Nanobody recognition of a GNAT family acetyltransferase

A tryptophan on a glutamine-rich helix marked the site at which a nanobody was modelled against a GNAT family acetyltransferase from Bacillota. All structures and outcomes described here were computed, and none was confirmed by experiment.

Target sequence: MEEMDLQKLTFFTEGNTFTGSKTKDWEKGVMLRYLVRPNKEAGELEAFTWKEDLCFDRAAEKNEAHFPLNEEGLSQVQQWLQGEYAAL

Starting nanobody: EVQLLESGGGEVQPGGSLRLSCAASGFTISDYPMSWYRQAPGKQREWVSYILTGGYTSYAESVKGRFTISRDNAKNTLYLQMSSLRAEDTAVYYCAKYTLPGDYGDLYNVELVWGQGTLVTVKP

Predicted structure:
Amino acid sequence: MEEMDLQKLTFFTEGNTFTGSKTKDWEKGVMLRYLVRPNKEAGELEAFTWKEDLCFDRAAEKNEAHFPLNEEGLSQVQQWLQGEYAAL
Amino acid sequence: EVQLLESGGGEVQPGGSLRLSCAASGFTISDYPMSWYRQAPGKQREWVSYILTGGYTSYAESVKGRFTISRDNAKNTLYLQMSSLRAEDTAVYYCAKYTLPGDYGDLYNVELVWGQGTLVTVKP
């Protein structure tokens, strides 16, 4: 699965980080990369997107959003990623 | 049938303010992400702002701090409050509804339903 498919809530409550990418325009190099991880102490899902073709640690410019670590917050992360992709 | 009707555009001086409205019918706006886009003469349509079902908002860097997206669920209407307007904000502004997938597995299949647009002209 190389699409912008998101994992189920238990993936995150178990402490796992999800990453992926989605290309919008191959010829112009327009793409969205993303990372979603839990912050159990804050009770949040932390979501990041960036447009550089670099890994999370190397990318210089990232967008960040936080949502509750629950089913509603996971739905909001999915919507956020869709919005970030559509905004490209 | 889904319909989006934008209004509130017009001419303003630099530094002025306008509030755009988008009256929605055929669906409940609080159930979907909603957005504003704009298209300046000779340019591609560009994203301005979105609001998620939970109320999270995001803005293009060029409008951050000057524009505010909101909605009134009782009136089924989306708004864009624009302030500190500049000449580069001149464009046709479009309201758009996202088509959400039925499950979490289809993030890349994002489709938009568009309104007809409302023209905002900021005098030089």

Numbering is sequential along each chain and follows no antibody scheme. The tryptophan, target W80, lay against Y50, L52 and Y56 of the binder's CDR2, while CDR3 reached target Q78, Q82 and the N-terminal loop. Every mutation was made in the binder, on the current lead.

Design 1. Y50->R/G54->L replaced a tyrosine hydrogen-bonded to target W80 and E84, and a glycine whose backbone bonded to target Q76. Predicted affinity went sharply down, and the starting nanobody remained the lead. No reliable pose emerged, so the loss could not be assigned to either mutation.

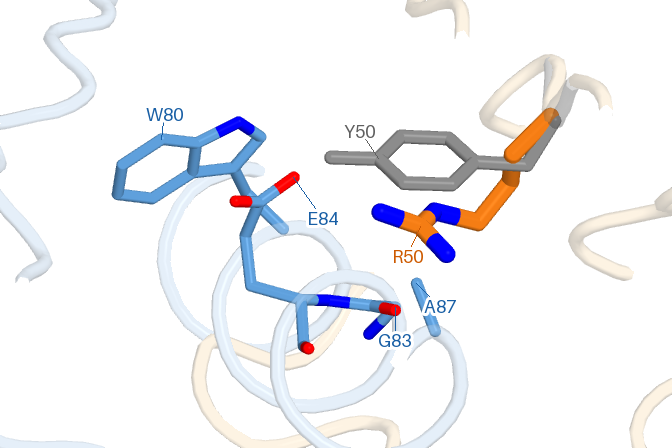
Y50->R laid onto the earlier pose near target W80, G83 and E84, with the old side chain gray, the new one orange and target residues blue. These views use one predicted model apiece and draw its polar contacts as dashes; the text goes by what most predictions agree on, which may be fewer bonds.

Design 2. I29->L/G54->S/L100->I/D103->Y changed the same glycine, along with I29, which had no steady contact, and L100 and D103, which grazed target Q82 and Q78 respectively. The variant showed much poorer predicted binding and was dropped. Its placement was uncertain, leaving no contacts to explain the result.

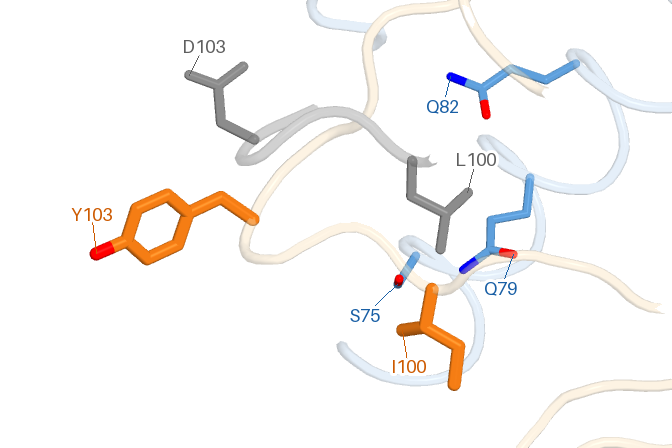
D103->Y and L100->I with target S75, Q79 and Q82.

Design 3. Y108->F removed the hydroxyl from a CDR3 ring that rested against target E3 and K22. The prediction read as a large gain in affinity, and this design became the current lead. F108 sat among target K22, L32, Y34, L81 and Y85. Binder D106 gained a salt bridge to target K22 and binder L107 a backbone hydrogen bond to target Q82, while binder Y104 lost its packing against target Q78. Burying a hydroxyl without a partner is costly, so its removal probably let the ring settle into this largely hydrophobic pocket.

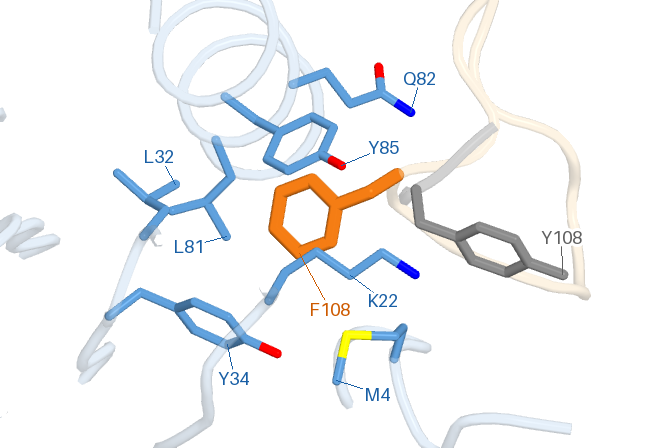
Y108->F with target K22, L32, Y34, L81 and Y85.

Design 4. L107->K put a charge in place of a leucine that lay against target Q78 and bonded through its backbone to target Q82. The variant was predicted to be affinity-lowering and was set aside. K107 touched target M4 and kept neither interaction, suggesting that a flexible, charged side chain sat poorly in the leucine's place.

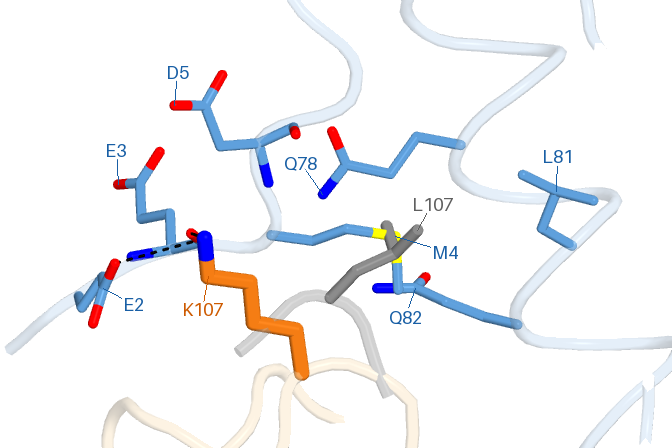
L107->K with target M4, D5, Q78 and Q82.

Design 5. P33->S/G54->S/P101->L/F108->Y replaced prolines touching target Q79 and Q82, altered the glycine at target Q76 and returned the hydroxyl to the pocket ring. Carrying these mutations, the binder was expected to bind far worse than the current lead. It found no dependable pose. Undoing design 3 plausibly contributed, although the other changes may also have mattered.

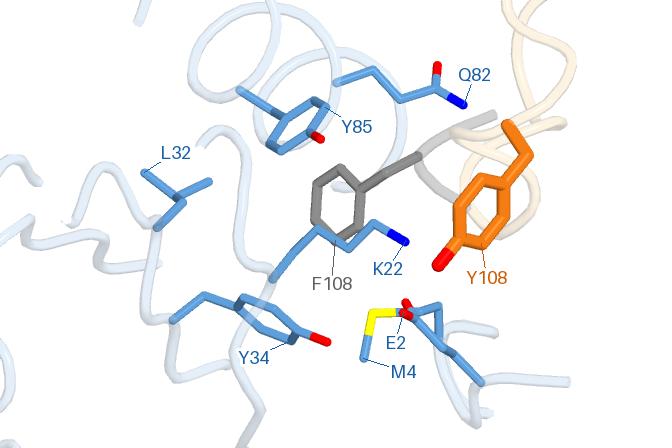
F108->Y laid onto the earlier pose near target K22, L32, Y34 and Y85.

Design 6. P33->F/T53->S/G54->S/F108->L changed three residues gathered around target Q76 and Q79, together with the ring in the pocket. Computed affinity fell steeply, and design 3 stayed in front. Without a trustworthy pose the cause remained open, though G54->S was shared with designs 2 and 5.

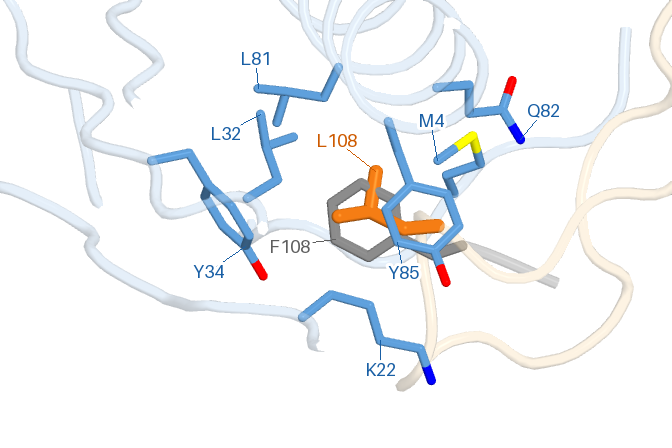
F108->L with target K22, L32, Y34, L81 and Y85.

Design 7. P101->L/G105->S altered a CDR3 proline resting on target Q82 and a glycine that brushed target D5. The variant showed essentially unchanged predicted binding and was not kept. L101 made no steady contact, S105 skimmed target M4 and D5, and binder Y50 added packing against target E84. The proline's contact therefore seemed dispensable.

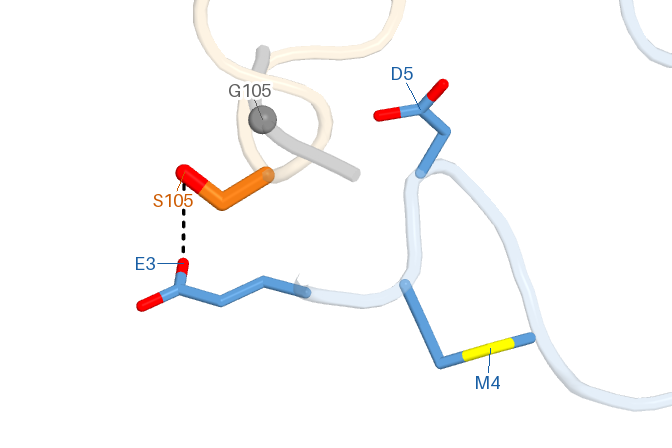
G105->S with target E3, M4 and D5.

Design 8. Y50->H shortened the aromatic residue that lay over target W80 and G83 and hydrogen-bonded to W80 and E84. The calculation pointed to a large loss of affinity, and the mutation was discarded. H50 retained the packing but neither hydrogen bond, and the pose shifted. Binder L52 gained contact with target Q76, but the bonds from binder Y37 to the target A86 backbone and from binder T53 to target Q76 disappeared. The reach of the tyrosine hydroxyl probably helped hold the whole face in register.

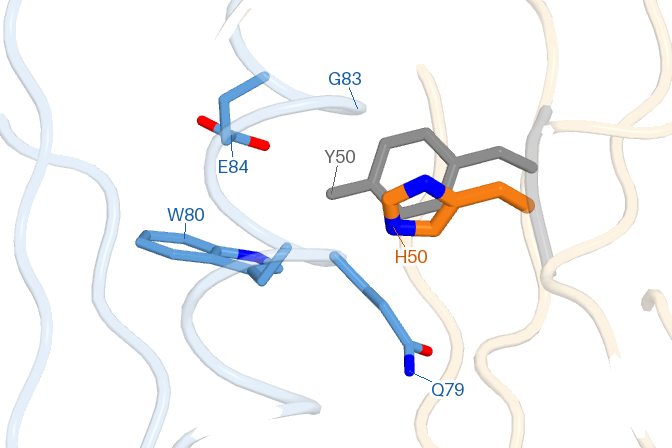
Y50->H with target Q79, W80, G83 and E84.

Design 9. P33->N/Y50->V/P101->L/V110->Y replaced that tyrosine, the proline on target Q79 and two residues on target Q82. The variant was classed as strongly affinity-lowering in the prediction and went no further. No convincing pose was obtained. Valine cannot supply the tyrosine's hydrogen bonds, a likely cost that was not isolated here.

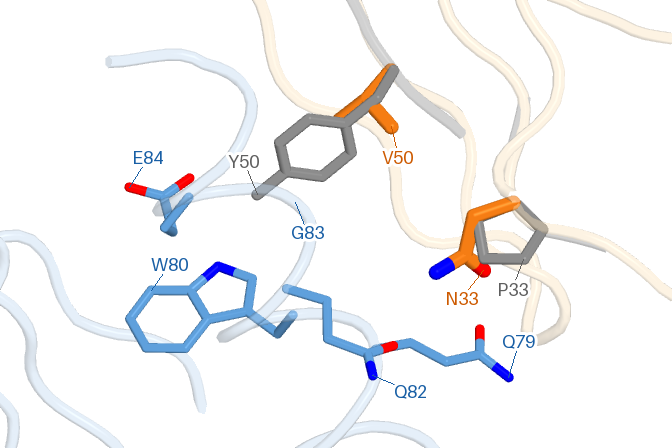
Y50->V and P33->N laid onto the earlier pose near target Q79, W80, G83 and E84.

Design 10. T53->S removed a methyl group from a threonine that hydrogen-bonded to target Q76 and Q79 and leaned on the latter. With serine there, the binder was expected to bind like the current lead, which was retained. S53 kept the hydrogen bonds and lost the packing, so the hydroxyl appeared to be the useful part. Elsewhere, target D5 gained contact with binder L107 but also came near the like charge of binder D106.

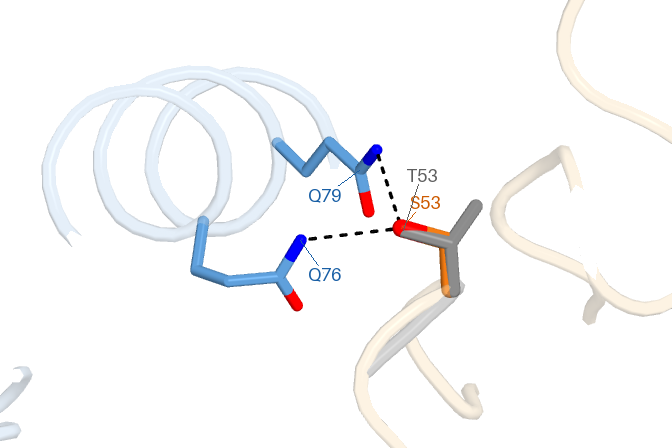
T53->S with target Q76 and Q79.

Design 11. L107->N exchanged the leucine at target Q78 and Q82 for a polar residue of similar size. Predicted affinity dropped sharply, and leucine stayed. N107 preserved both interactions, but the neighbouring F108 lost touch with target L32. That small change hardly explained so large an effect, although, taken with design 4, the result suggested a need for a nonpolar side chain beside the pocket.

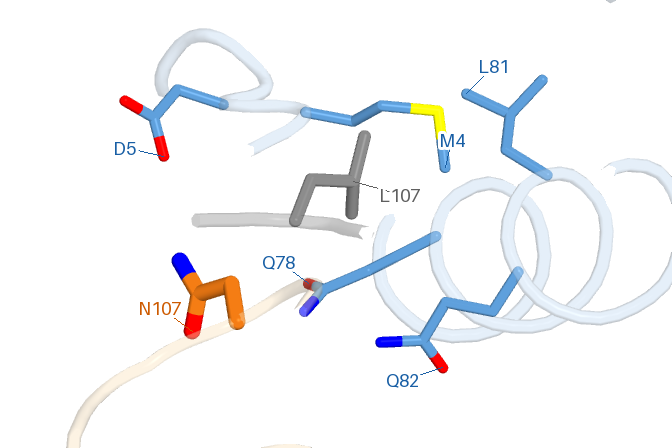
L107->N with target M4, D5, Q78, L81 and Q82.

Design 12. Y50->R/D106->Y/L107->I/F108->Y changed the tyrosine on target W80, the aspartate paired with target K22, the leucine on target Q78 and the pocket ring. The variant showed far weaker modelled binding and was abandoned. It could not be placed with confidence. Designs 3 and 8 made the changes at binder positions 108 and 50 plausible causes.

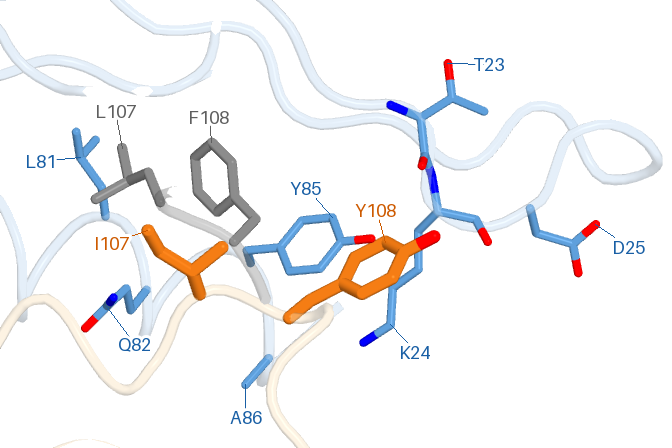
F108->Y and L107->I laid onto the earlier pose near target K24, L81, Q82 and Y85.

Design 13. P33->V/L100->P removed the CDR1 proline touching target Q79 and introduced a proline at a CDR3 position with no steady contact. The prediction indicated a gain in affinity, making this the current lead. V33 still lay against target Q79, and P100 found no regular partner, so the contacts did not explain the gain. A better fit of valine or a stiffer CDR3 was possible, but neither mutation was tried alone.

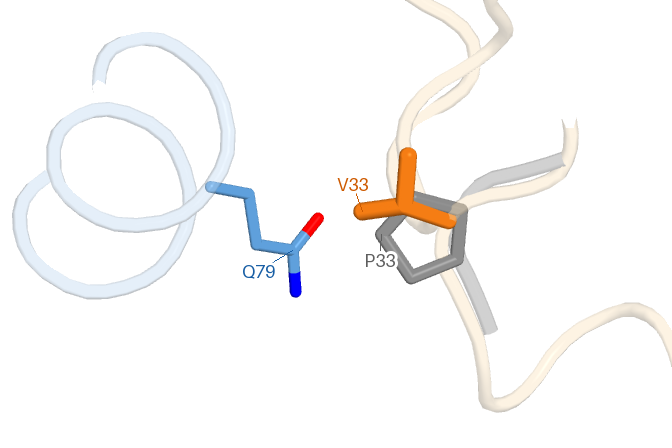
P33->V with target Q79.

Design 14. Y98->L/D103->G/D106->S/N109->D remodelled CDR3, where Y98 lay on target G83 and A86, D106 formed the salt bridge to target K22, and the other two had no steady partners. The variant was predicted to be affinity-enhancing, and all four mutations were carried forward. L98 met target Q82, G103 and S106 lightly touched target E3 and D5 respectively, and D109 made no lasting contact. Binder Y50 gained packing against target E84, while binder L107 lost it against target L81. Removing two aspartates near the target's acidic N-terminal loop may have eased repulsion, but no single mutation could be credited.

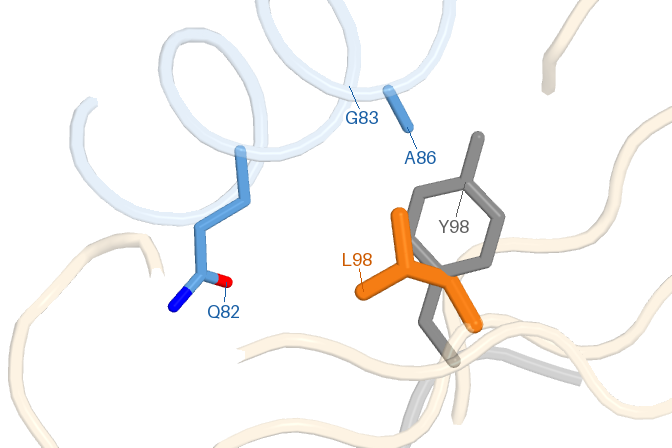
Y98->L with target Q82, G83 and A86.

Design 15. Y56->H reduced a CDR2 ring that spanned target A65, F67 and W80. Carrying histidine, the binder was expected to bind about as well as the current lead, and the change was not adopted. H56 kept only the contact with target F67, implying that the wider packing added little.

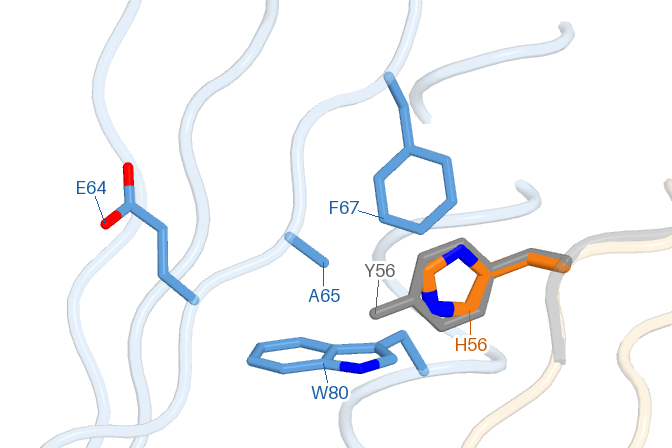
Y56->H with target A65, F67 and W80.

Design 16. T99->V swapped a hydroxyl for a methyl group on a CDR3 residue with no consistent target contact. Computed affinity stayed about level, and threonine was kept. Valine did not engage the target either, which probably explained the indifference.

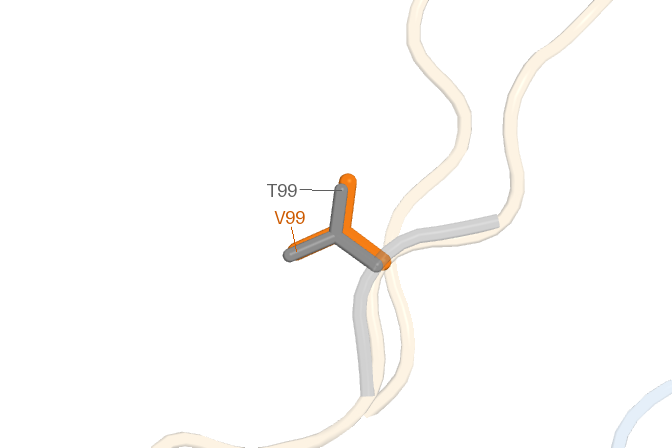
T99->V, with no target residue close enough to be drawn.

Design 17. G54->Y added a large ring to the glycine whose backbone bonded to target Q76. The variant showed poorer predicted binding and was rejected. Y54 lay against target F67, Q76 and Q79 and bonded to the Q76 backbone, while binder Y56, L98 and G103 gained interactions with target W80, A86 and Q78 respectively. However, binder Y50 and L52 lost their packing against target W80 and F67, and binder T53 lost its bond to target Q76. The added bulk apparently displaced contacts worth more than those it created.

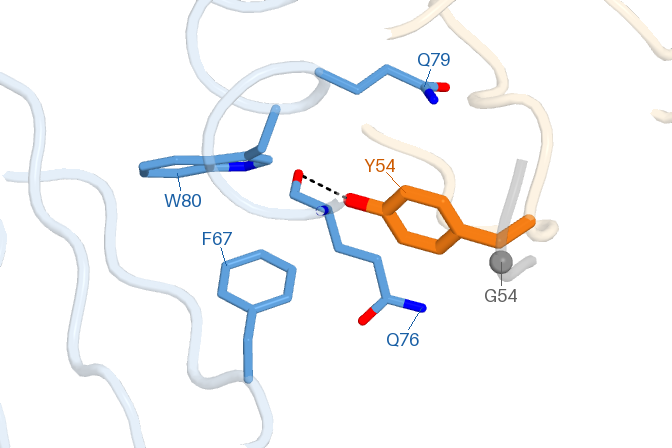
G54->Y with target F67, Q76, Q79 and W80.

The best overall was design 14, which differed from the start by P33->V/Y98->L/L100->P/D103->G/D106->S/Y108->F/N109->D. It was predicted to bind far better than the starting nanobody, through a confidently modelled interface.

Final sequence: EVQLLESGGGEVQPGGSLRLSCAASGFTISDYVMSWYRQAPGKQREWVSYILTGGYTSYAESVKGRFTISRDNAKNTLYLQMSSLRAEDTAVYYCAKLTPPGGYGSLFDVELVWGQGTLVTVKP

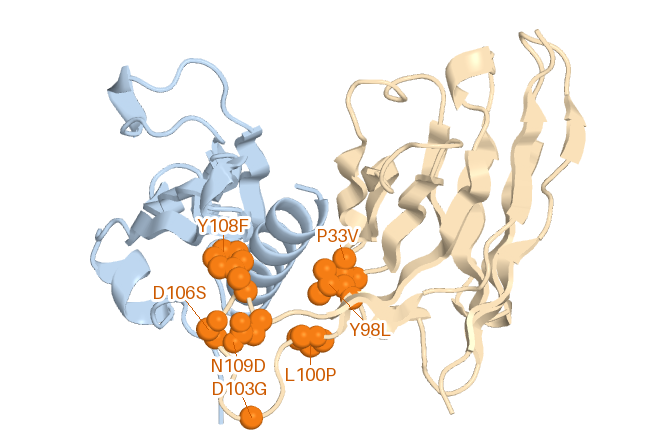
The final complex, with the target pale blue, the binder pale orange and the side chains that differ from the start as orange spheres.

The predictions favored a binder with two anchors. One was tyrosine at position 50, lying on target W80 and G83 and hydrogen-bonding to W80 and E84. The other was phenylalanine at 108, seated among target K22, L32, Y34, L81 and Y85, with a nonpolar leucine beside it at 107. In support, they favored a small hydroxyl-bearing residue at binder position 53 and glycine at 54, facing target Q76 and Q79. Aliphatic side chains at binder positions 33, 52, 98 and 110 covered target Q79 and Q82, although none was tested alone. Binder positions 56, 99, 101 and 105 tolerated the substitutions tried, and the salt bridge to target K22 was not required. The changes to avoid in the binder, by these predictions, were losing the hydrogen bonds at 50, adding bulk at 54, placing a polar or charged side chain at 107 and putting a hydroxyl on the ring at 108.